The target is a uracil-DNA glycosylase-like domain-containing protein from Candidatus Woesearchaeota.

Target sequence: MKKESKMNNKLLLIGGYPKGYEEPFHTKTPSGKILRGILKKNKIEAVLFDLWCNEKEENREKLSSKIKLKLLEYHKKGFILVALGRKVQRVLNNYSLPCNYLPHPASRNKNLVLDLEKGLRELNGKL

Starting binder: QSLVNAFRRILRRQRSRVDSPWDRLIIEAGEELLDEALDNDDEDPEDVESVFEEILRIVRELLRN

The two are predicted to dock like this:
């Protein structure tokens, strides 16, 4: 007897900016440690993505043409867009882009971090 | 330039006809790239050419055969 392969959803986890590092949610940042720890613990595959290059661009709350095209590319590939935090959610909503919301991984409220883990598990599976 | 004006006219026409937020997003990206091309007249020609390549991709996406 052979087990059927499971289909997991494709998740695009969207943050603000990389805080001077070369990738979104770098392991040396508190948010990166928390988020990547959750993904590893739960065996969740996801693409990590930032809307902005730095804090100045994040404060403008404007999406560059390059980021707009990348978001479209992920959408056409069937990725579920997940806003991590209220600022990211608000900016995507200003462009009328439907997205799921989950708490930011660096939240000081541990109940929100638990909600983040639960939400990632739910979005990753059909359930 | 007449090419920029042609692209801008195409994008503007499509903007009034689309009702998908994704199509609106790509039109806005195209309009921003055209504005960059006009603002950077003394930029490196290779940078300008790259901008026009992205605009062509956007136009092809919007015009679908």
């Amino acid at each position: 007897m052979k087990k059927e392969s499971k289909m997991n959803n494709k998740l695009l986890l969207i943050g603000g900016y990389p805080k001077g590092y070369e990738e979104p949610f770098h392991t040396k940042t508190p948010s990166g440690k928390i988020l990547r720890g959750i993904l590893k613990k739960n065996k969740i595959e996801a693409v990590l993505f930032d809307l902005w290059c730095n804090e100045k661009e994040e404060n403008r709350e404007k999406l560059s043409s390059k980021i707009k095209l990348k978001l479209l590319e992920y959408h056409k590939k069937g990725f579920i867009l997940v806003a991590l935090g209220r600022k990211v959610q608000r900016v995507l909503n200003n462009y009328s882009l439907p997205c799921n919301y989950l708490p930011h991984p660096a939240s000081r409220n541990k109940n929100l971090v638990l909600d983040l883990e639960k939400g990632l598990r739910e979005l990753n599976g059909k359930l | 330039q007449s090419l920029v004006n042609a692209f801008r006219r195409i994008l503007r026409r499509q903007r009034s006809r689309v009702d998908s937020p994704w199509d609106r997003l790509i039109i806005e990206a195209g309009e921003e790239l055209l504005d960059e091309a006009l603002d950077n007249d003394d930029e490196d020609p290779e940078d300008v050419e790259s901008v026009f390549e992205e605009i062509l991709r956007i136009v092809r996406e919007l015009l679908r055969n």

Every structure and every effect on binding here comes from computation, not experiment.

Problem: What do glycine in place of the binder's Glu28, proline in place of Leu33 and methionine in place of Glu54 do to predicted affinity?

Solution: They reduce it, and the parent sequence stays. The mutant has no reliable placement. In the parent, second-helix Glu28 forms a salt bridge with the target's Lys68 and Leu33 rests on its Ser65, while Glu54 only grazes its Leu69. Glycine and proline both tend to destabilize helices, a plausible cause.

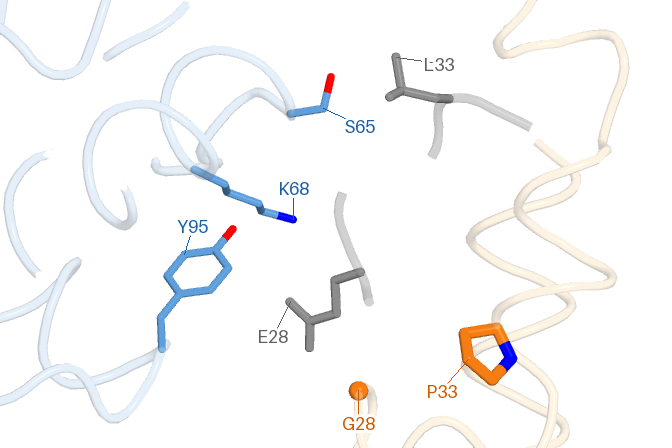
Gly28 and Pro33 are overlaid on the parent's pose near target Ser65 and Lys68, with old side chains gray, new ones orange and target residues blue. Here and below, any dashes link polar atoms that lie close in one sampled model; the discussion ignores those that don't recur across predictions.

Problem: How do arginine in place of Pro21, isoleucine in place of Trp22 and threonine in place of Ala29 change affinity?

Solution: They probably raise it, and this becomes the parent sequence. Pro21 leans on the target's Ser96, whereas Arg21 hydrogen-bonds to that loop residue's backbone. Trp22 contacts target Leu71, Leu72, His75, Leu81 and Leu97, hydrogen-bonding to His75; the smaller Ile22 sits against His75 and Pro98. Thr29 keeps alanine's partners, Ser65, Lys68 and Leu69.

The binder also shifts. Its Asp23 and Ile26 reach the target's Lys76, Asp23 through a salt bridge, and its Leu25 trades Lys68, Tyr95 and Leu97 for Leu72. The new polar bonds may outweigh the lost packing, though no swap can claim the gain alone.

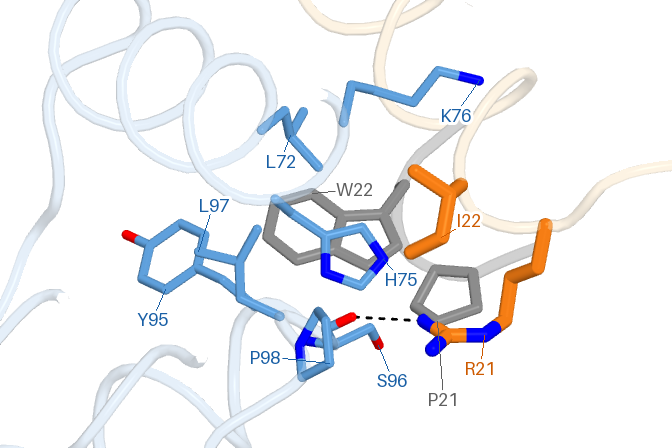
Ile22 and Arg21 appear with target His75, Ser96 and Pro98.

Problem: Assume valine in place of Ile58 and isoleucine in place of Leu62. Is binding predicted to drop?

Solution: No, it is predicted to rise, and both swaps are kept. On the third helix, Val58 loosens isoleucine's contact with the target's Leu69. Ile62 retains target Leu69 and Glu73, and packs against Lys76 where leucine makes a backbone hydrogen bond. Its branching may better fit the greasy stems of those charged side chains.

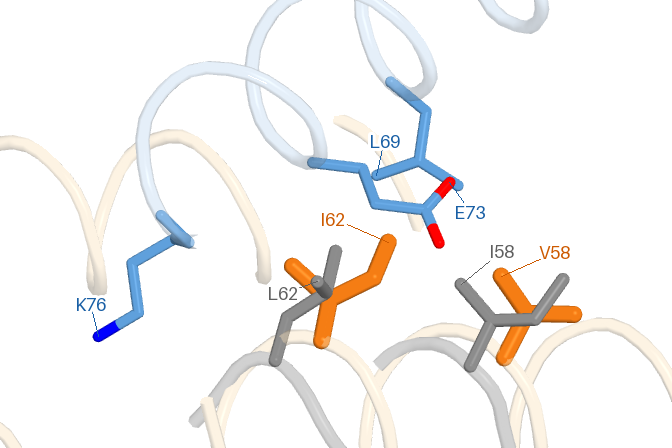
Ile62 and Val58 appear with target Leu69, Glu73 and Lys76.

Problem: True or false: valine in place of Arg21, phenylalanine in place of Ile26, asparagine in place of Glu32 and lysine in place of Leu63 weaken predicted binding.

Solution: True, greatly, so the parent stands. No dependable complex emerges. Valine lacks arginine's hydrogen-bonding side chain, and asparagine cannot reproduce Glu32's salt bridge to the target's Lys68. Phenylalanine may crowd target Leu72, and lysine puts positive charge near Lys76, which Leu63 only brushes.

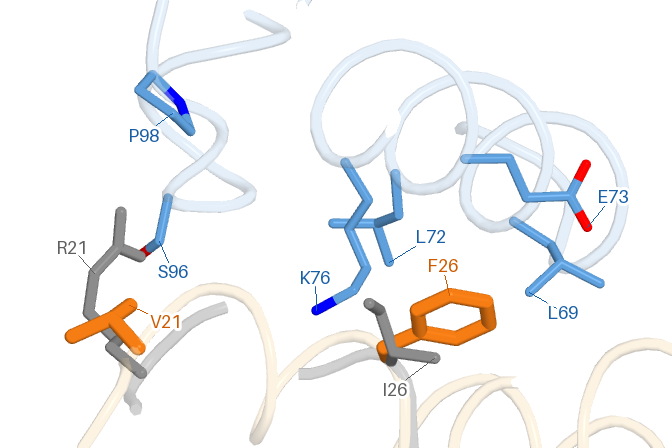
Phe26 and Val21 appear with target Leu72, Lys76 and Ser96.

Problem: Do phenylalanine in place of Asp23, serine in place of Thr29 and phenylalanine in place of Leu33 do anything to binding?

Solution: Yes, they weaken predicted binding sharply and are discarded. The mutant's position is uncertain, but Phe23 cannot form a salt bridge with the target's Lys76. Serine removes a methyl group beside target Leu69, and a ring may be too bulky for Leu33's place against Ser65 and Lys66.

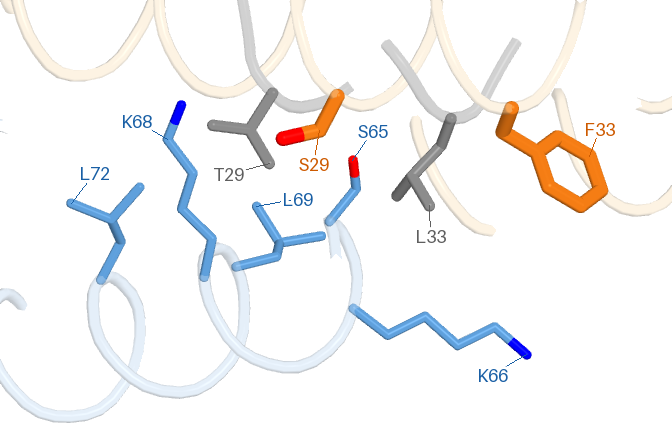
Ser29 and Phe33 are overlaid on the parent's pose near target Ser65, Lys66 and Leu69.

Problem: Explain what leucine in place of Ile22 and valine in place of Ile26 do to binding.

Solution: They impair predicted binding, so the parent remains. Leu22 keeps the target's His75 and Pro98, and Val26 keeps its Leu72, but both lose the isoleucines' contact with Lys76. The binder's Val58 settles against target Leu69, apparently without compensating.

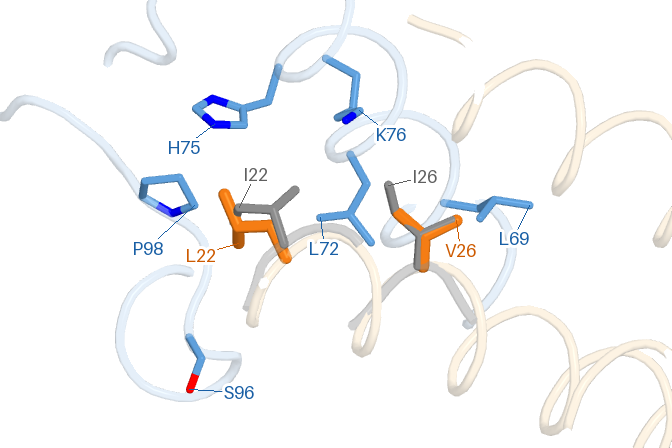
Leu22 and Val26 appear with target Leu72, His75, Lys76 and Pro98.

Problem: What do leucine in place of Arg21, leucine in place of Ile22 and glutamate in place of Leu33 do to predicted affinity?

Solution: They reduce it severely and are dropped. With no trustworthy pose, we reason from the parent. Leu21 lacks arginine's hydrogen-bond donors for the target's Ser96, Leu22 may again miss its Lys76, and Glu33 puts charge at a packing position.

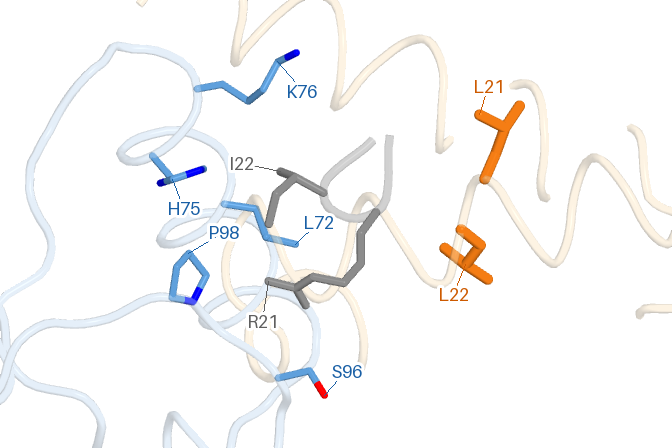
Leu22 and Leu21 are overlaid on the parent's pose near target His75, Ser96 and Pro98.

Problem: How do valine in place of Arg21 and tyrosine in place of Thr29 change affinity?

Solution: They probably lower it greatly, leaving the parent in place. The mutant finds no convincing fit. Thr29 nestles among the target's Ser65, Lys68 and Leu69, where a tyrosine ring may lack room, though losing Arg21's hydrogen bond could matter as much.

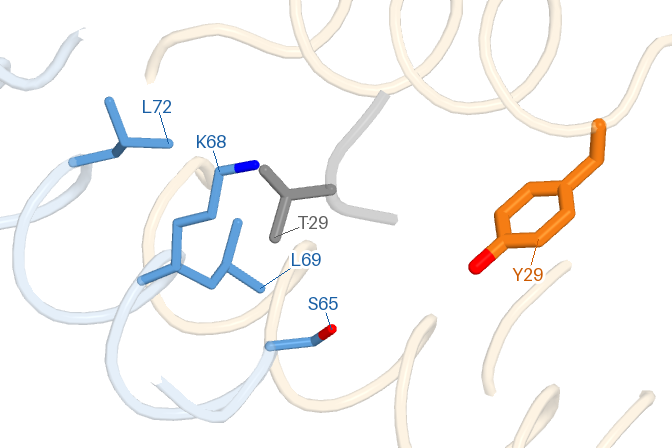
Tyr29 is overlaid on the parent's pose near target Ser65, Lys68 and Leu69.

Problem: Assume glutamate in place of Asp23, glutamine in place of Glu32 and arginine in place of Ile62. Is binding predicted to drop?

Solution: Yes, steeply, and we keep the parent. The docking is unresolved. Glu23 preserves charge but changes its reach toward the target's Lys76, while Gln32 removes the charge facing its Lys68. Arg62 replaces a compact hydrophobe on target Leu69 with a long cation near Lys76.

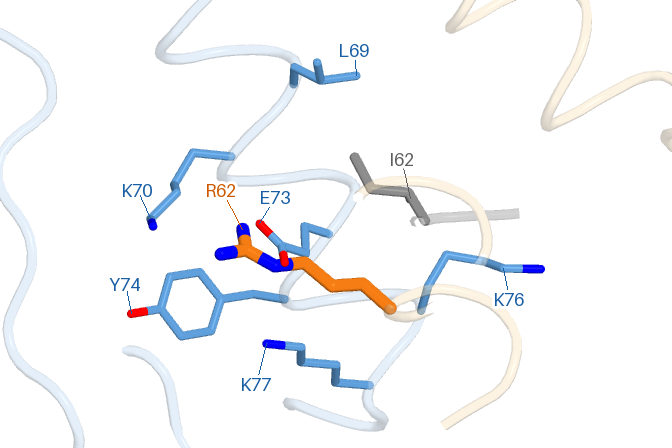
Arg62 is overlaid on the parent's pose near target Leu69, Glu73 and Lys76.

Problem: True or false: methionine in place of Ile22, threonine in place of Ile26, leucine in place of Ile62 and isoleucine in place of Leu63 weaken predicted binding.

Solution: True, by a wide margin, so none is kept. No firm pose results. All three isoleucines pack against the target's Lys76, and changing their shapes together, with a hydroxyl added beside its Leu72, may spoil that fit.

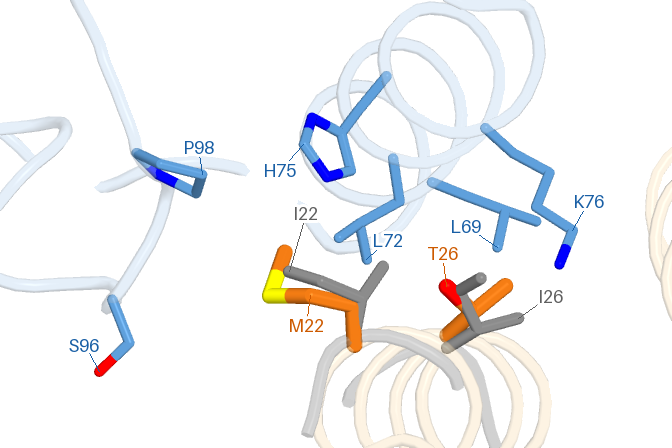
Met22 and Thr26 appear with target Leu72, His75 and Lys76.

Problem: Do valine in place of Arg21, tyrosine in place of Asp23 and arginine in place of Glu32 do anything to binding?

Solution: Yes, they weaken predicted binding drastically, and the parent holds. The complex is poorly defined. The side chains bonding to the target's Ser96, Lys76 and Lys68 all go at once, and Arg32 may repel Lys68.

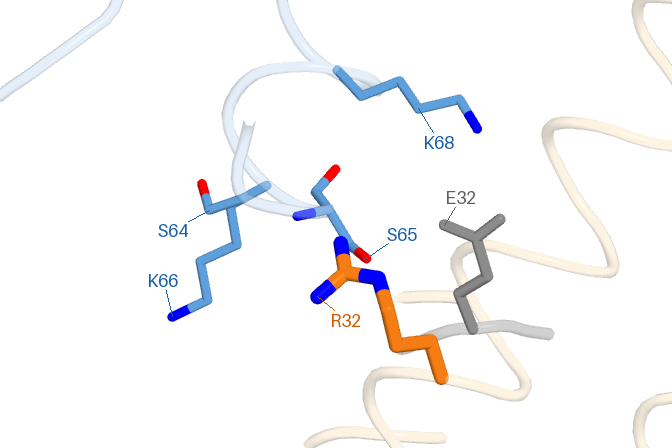
Arg32 is overlaid on the parent's pose near target Ser65 and Lys68.

Problem: Explain what serine in place of Gln1, valine in place of Ile26 and glutamine in place of the binder's Asn65 do to binding.

Solution: They enhance predicted binding, giving a new parent sequence. Position 1 makes no lasting contact. Val26 again keeps the target's Leu72 and loses its Lys76. At the binder's tail, asparagine only grazes Lys76, whereas the longer glutamine lies against Lys76 and Lys77, perhaps compensating. Since Val26 is tolerated here, the earlier loss alongside Leu22 may reflect the leucine or the pairing.

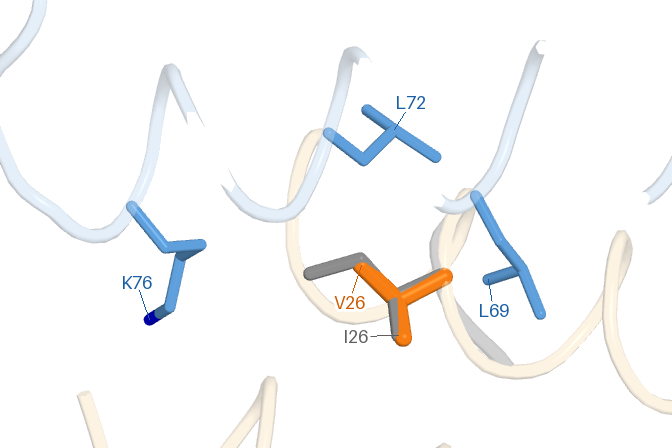
Val26 appears with target Leu69, Leu72 and Lys76.

Problem: What do valine in place of Leu3, glutamate in place of Asn5, lysine in place of Val48 and alanine in place of Val58 do to predicted affinity?

Solution: They raise it, and all four enter the parent sequence. Positions 3, 5 and 48 make no steady target contact, and Ala58, like valine, merely skims the target's Leu69. The contacts do not explain this gain.

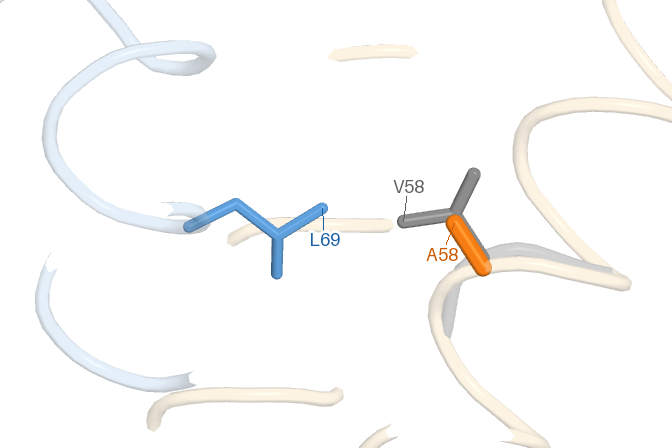
Ala58 appears with target Leu69.

Problem: How do threonine in place of Ile22, serine in place of Asp23, isoleucine in place of Leu25 and arginine in place of Gln65 change affinity?

Solution: They probably lower it considerably and are set aside. The binding mode is unclear. Thr22 brings polarity to the target's His75 and Pro98, Ser23 forfeits the salt bridge, and Ile25 reshapes the side chain facing target Leu72 and Ser96. Arg65 may be repelled by Lys76 and Lys77.

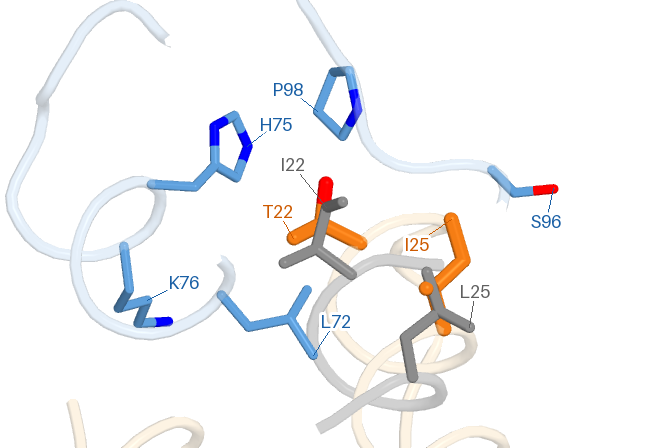
Thr22 and Ile25 appear with target Leu72, His75 and Pro98.

Problem: Assume isoleucine in place of Gln14 and leucine in place of Phe52. Is binding predicted to drop?

Solution: Yes, heavily, so the parent is retained. Neither position steadily touches the target before or after, so contacts offer no explanation. The swaps may disturb packing among the binder's own helices.

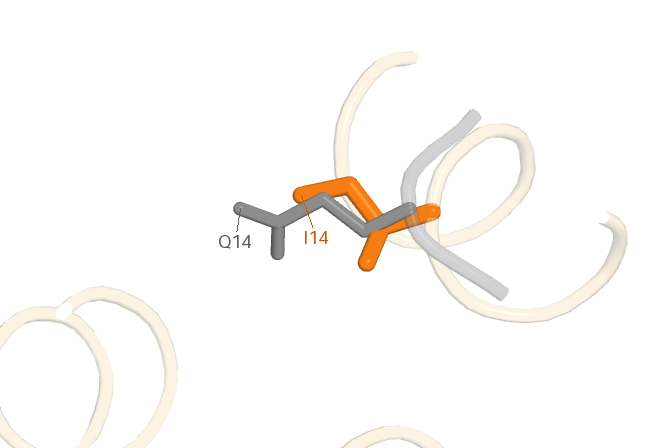
Ile14 appears with no target residue close enough to draw.

Problem: True or false: lysine in place of Asp23, glutamine in place of Glu32, leucine in place of Ala58 and glutamate in place of Ile62 weaken predicted binding.

Solution: True, markedly, and the parent stays. The mutant cannot be placed with confidence. Lys23 faces the target's Lys76 with like charge, and Gln32 gives up the salt bridge to its Lys68. Glu62 puts an acid beside target Glu73, while Leu58 adds bulk near Leu69.

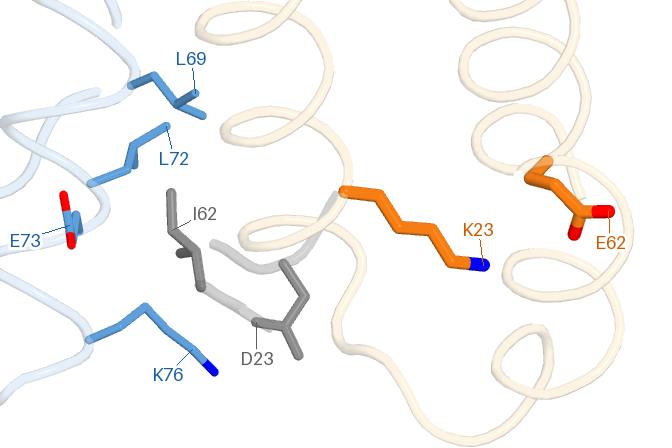
Glu62 and Lys23 are overlaid on the parent's pose near target Leu69, Glu73 and Lys76.

Problem: Do tyrosine in place of Arg21, glutamine in place of Leu25 and aspartate in place of Glu36 do anything to binding?

Solution: Yes, they weaken predicted binding substantially and are not adopted. The pose is doubtful. Tyr21 and the shorter Asp36 may miss their predecessors' hydrogen bonds to the target's Ser96 and Ser65, respectively, while Gln25 sets a polar group against its hydrophobic Leu72.

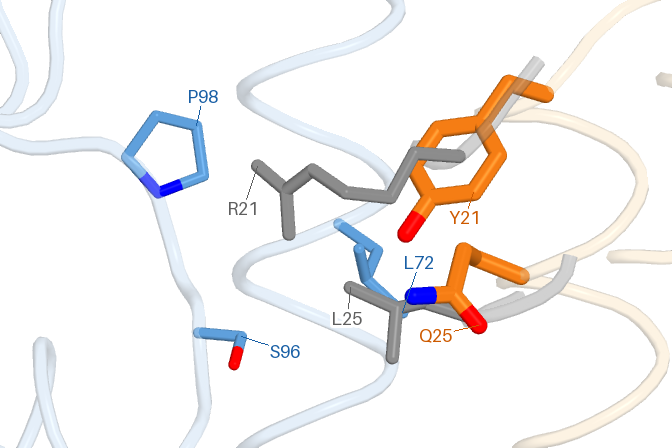
Gln25 and Tyr21 appear with target Leu72, Ser96 and Pro98.

Problem: Explain what isoleucine in place of Val26, leucine in place of Glu32, leucine in place of Ile62 and methionine in place of Gln65 do to binding.

Solution: They greatly impair predicted binding, leaving the parent unchanged. No credible arrangement appears. Ile26 and Leu62 occur in earlier parents, so suspicion falls more on Leu32, which cannot form glutamate's bonds to the target's Ser65 and Lys68. Met65 also removes an amide beside target Lys76 and Lys77.

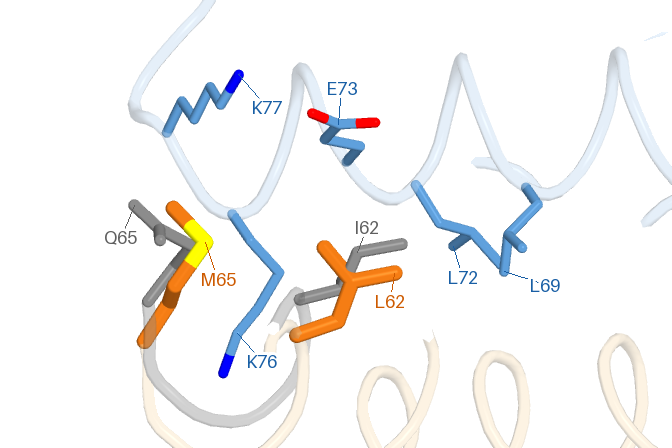
Leu62 and Met65 appear with target Glu73, Lys76 and Lys77.

The best design is the standing parent sequence, predicted with a confident interface to bind far better than the start: SSVVEAFRRILRRQRSRVDSRIDRLVIETGEELLDEALDNDDEDPEDKESVFEEILRAVREILRQ

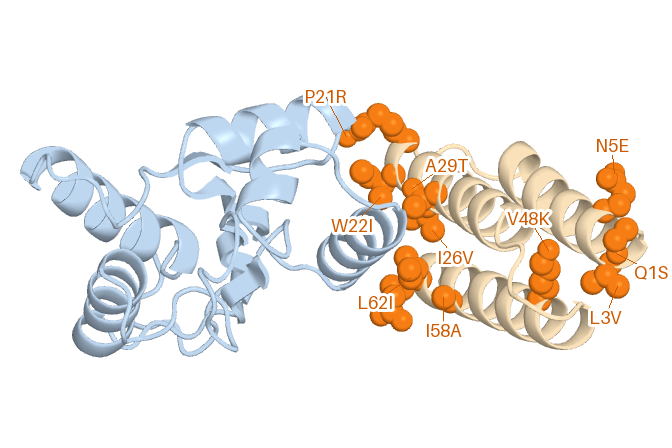
The final complex shows the target in pale blue, the binder in pale orange and side chains differing from the start as orange spheres.

What does this target want? The predictions favor a binder lying along its helix from Ser65 to Lys77 and reaching the loop at Ser96 and Pro98. They favor modest, largely nonpolar side chains for packing: the binder's Ile22 on target His75, Lys76 and Pro98, Leu25 and Val26 on Leu72, and Thr29, Leu33 and Ile62 around Leu69.

Around these, they favor acids at binder positions 23 and 32, facing target Lys76 and Lys68. The binder's Arg21 and Glu36 supply hydrogen bonds to target Ser96 and Ser65, and its Gln65 reaches Lys76 and Lys77. Position 58 can be small.

They disfavor mutants that remove those acids or Arg21, aim positive charge at the target's lysines, put rings or charges at packing positions, or introduce glycine and proline midway along the second helix. Even swaps away from the interface can be costly. Because every mutant combines swaps, each preference for a single position remains an inference.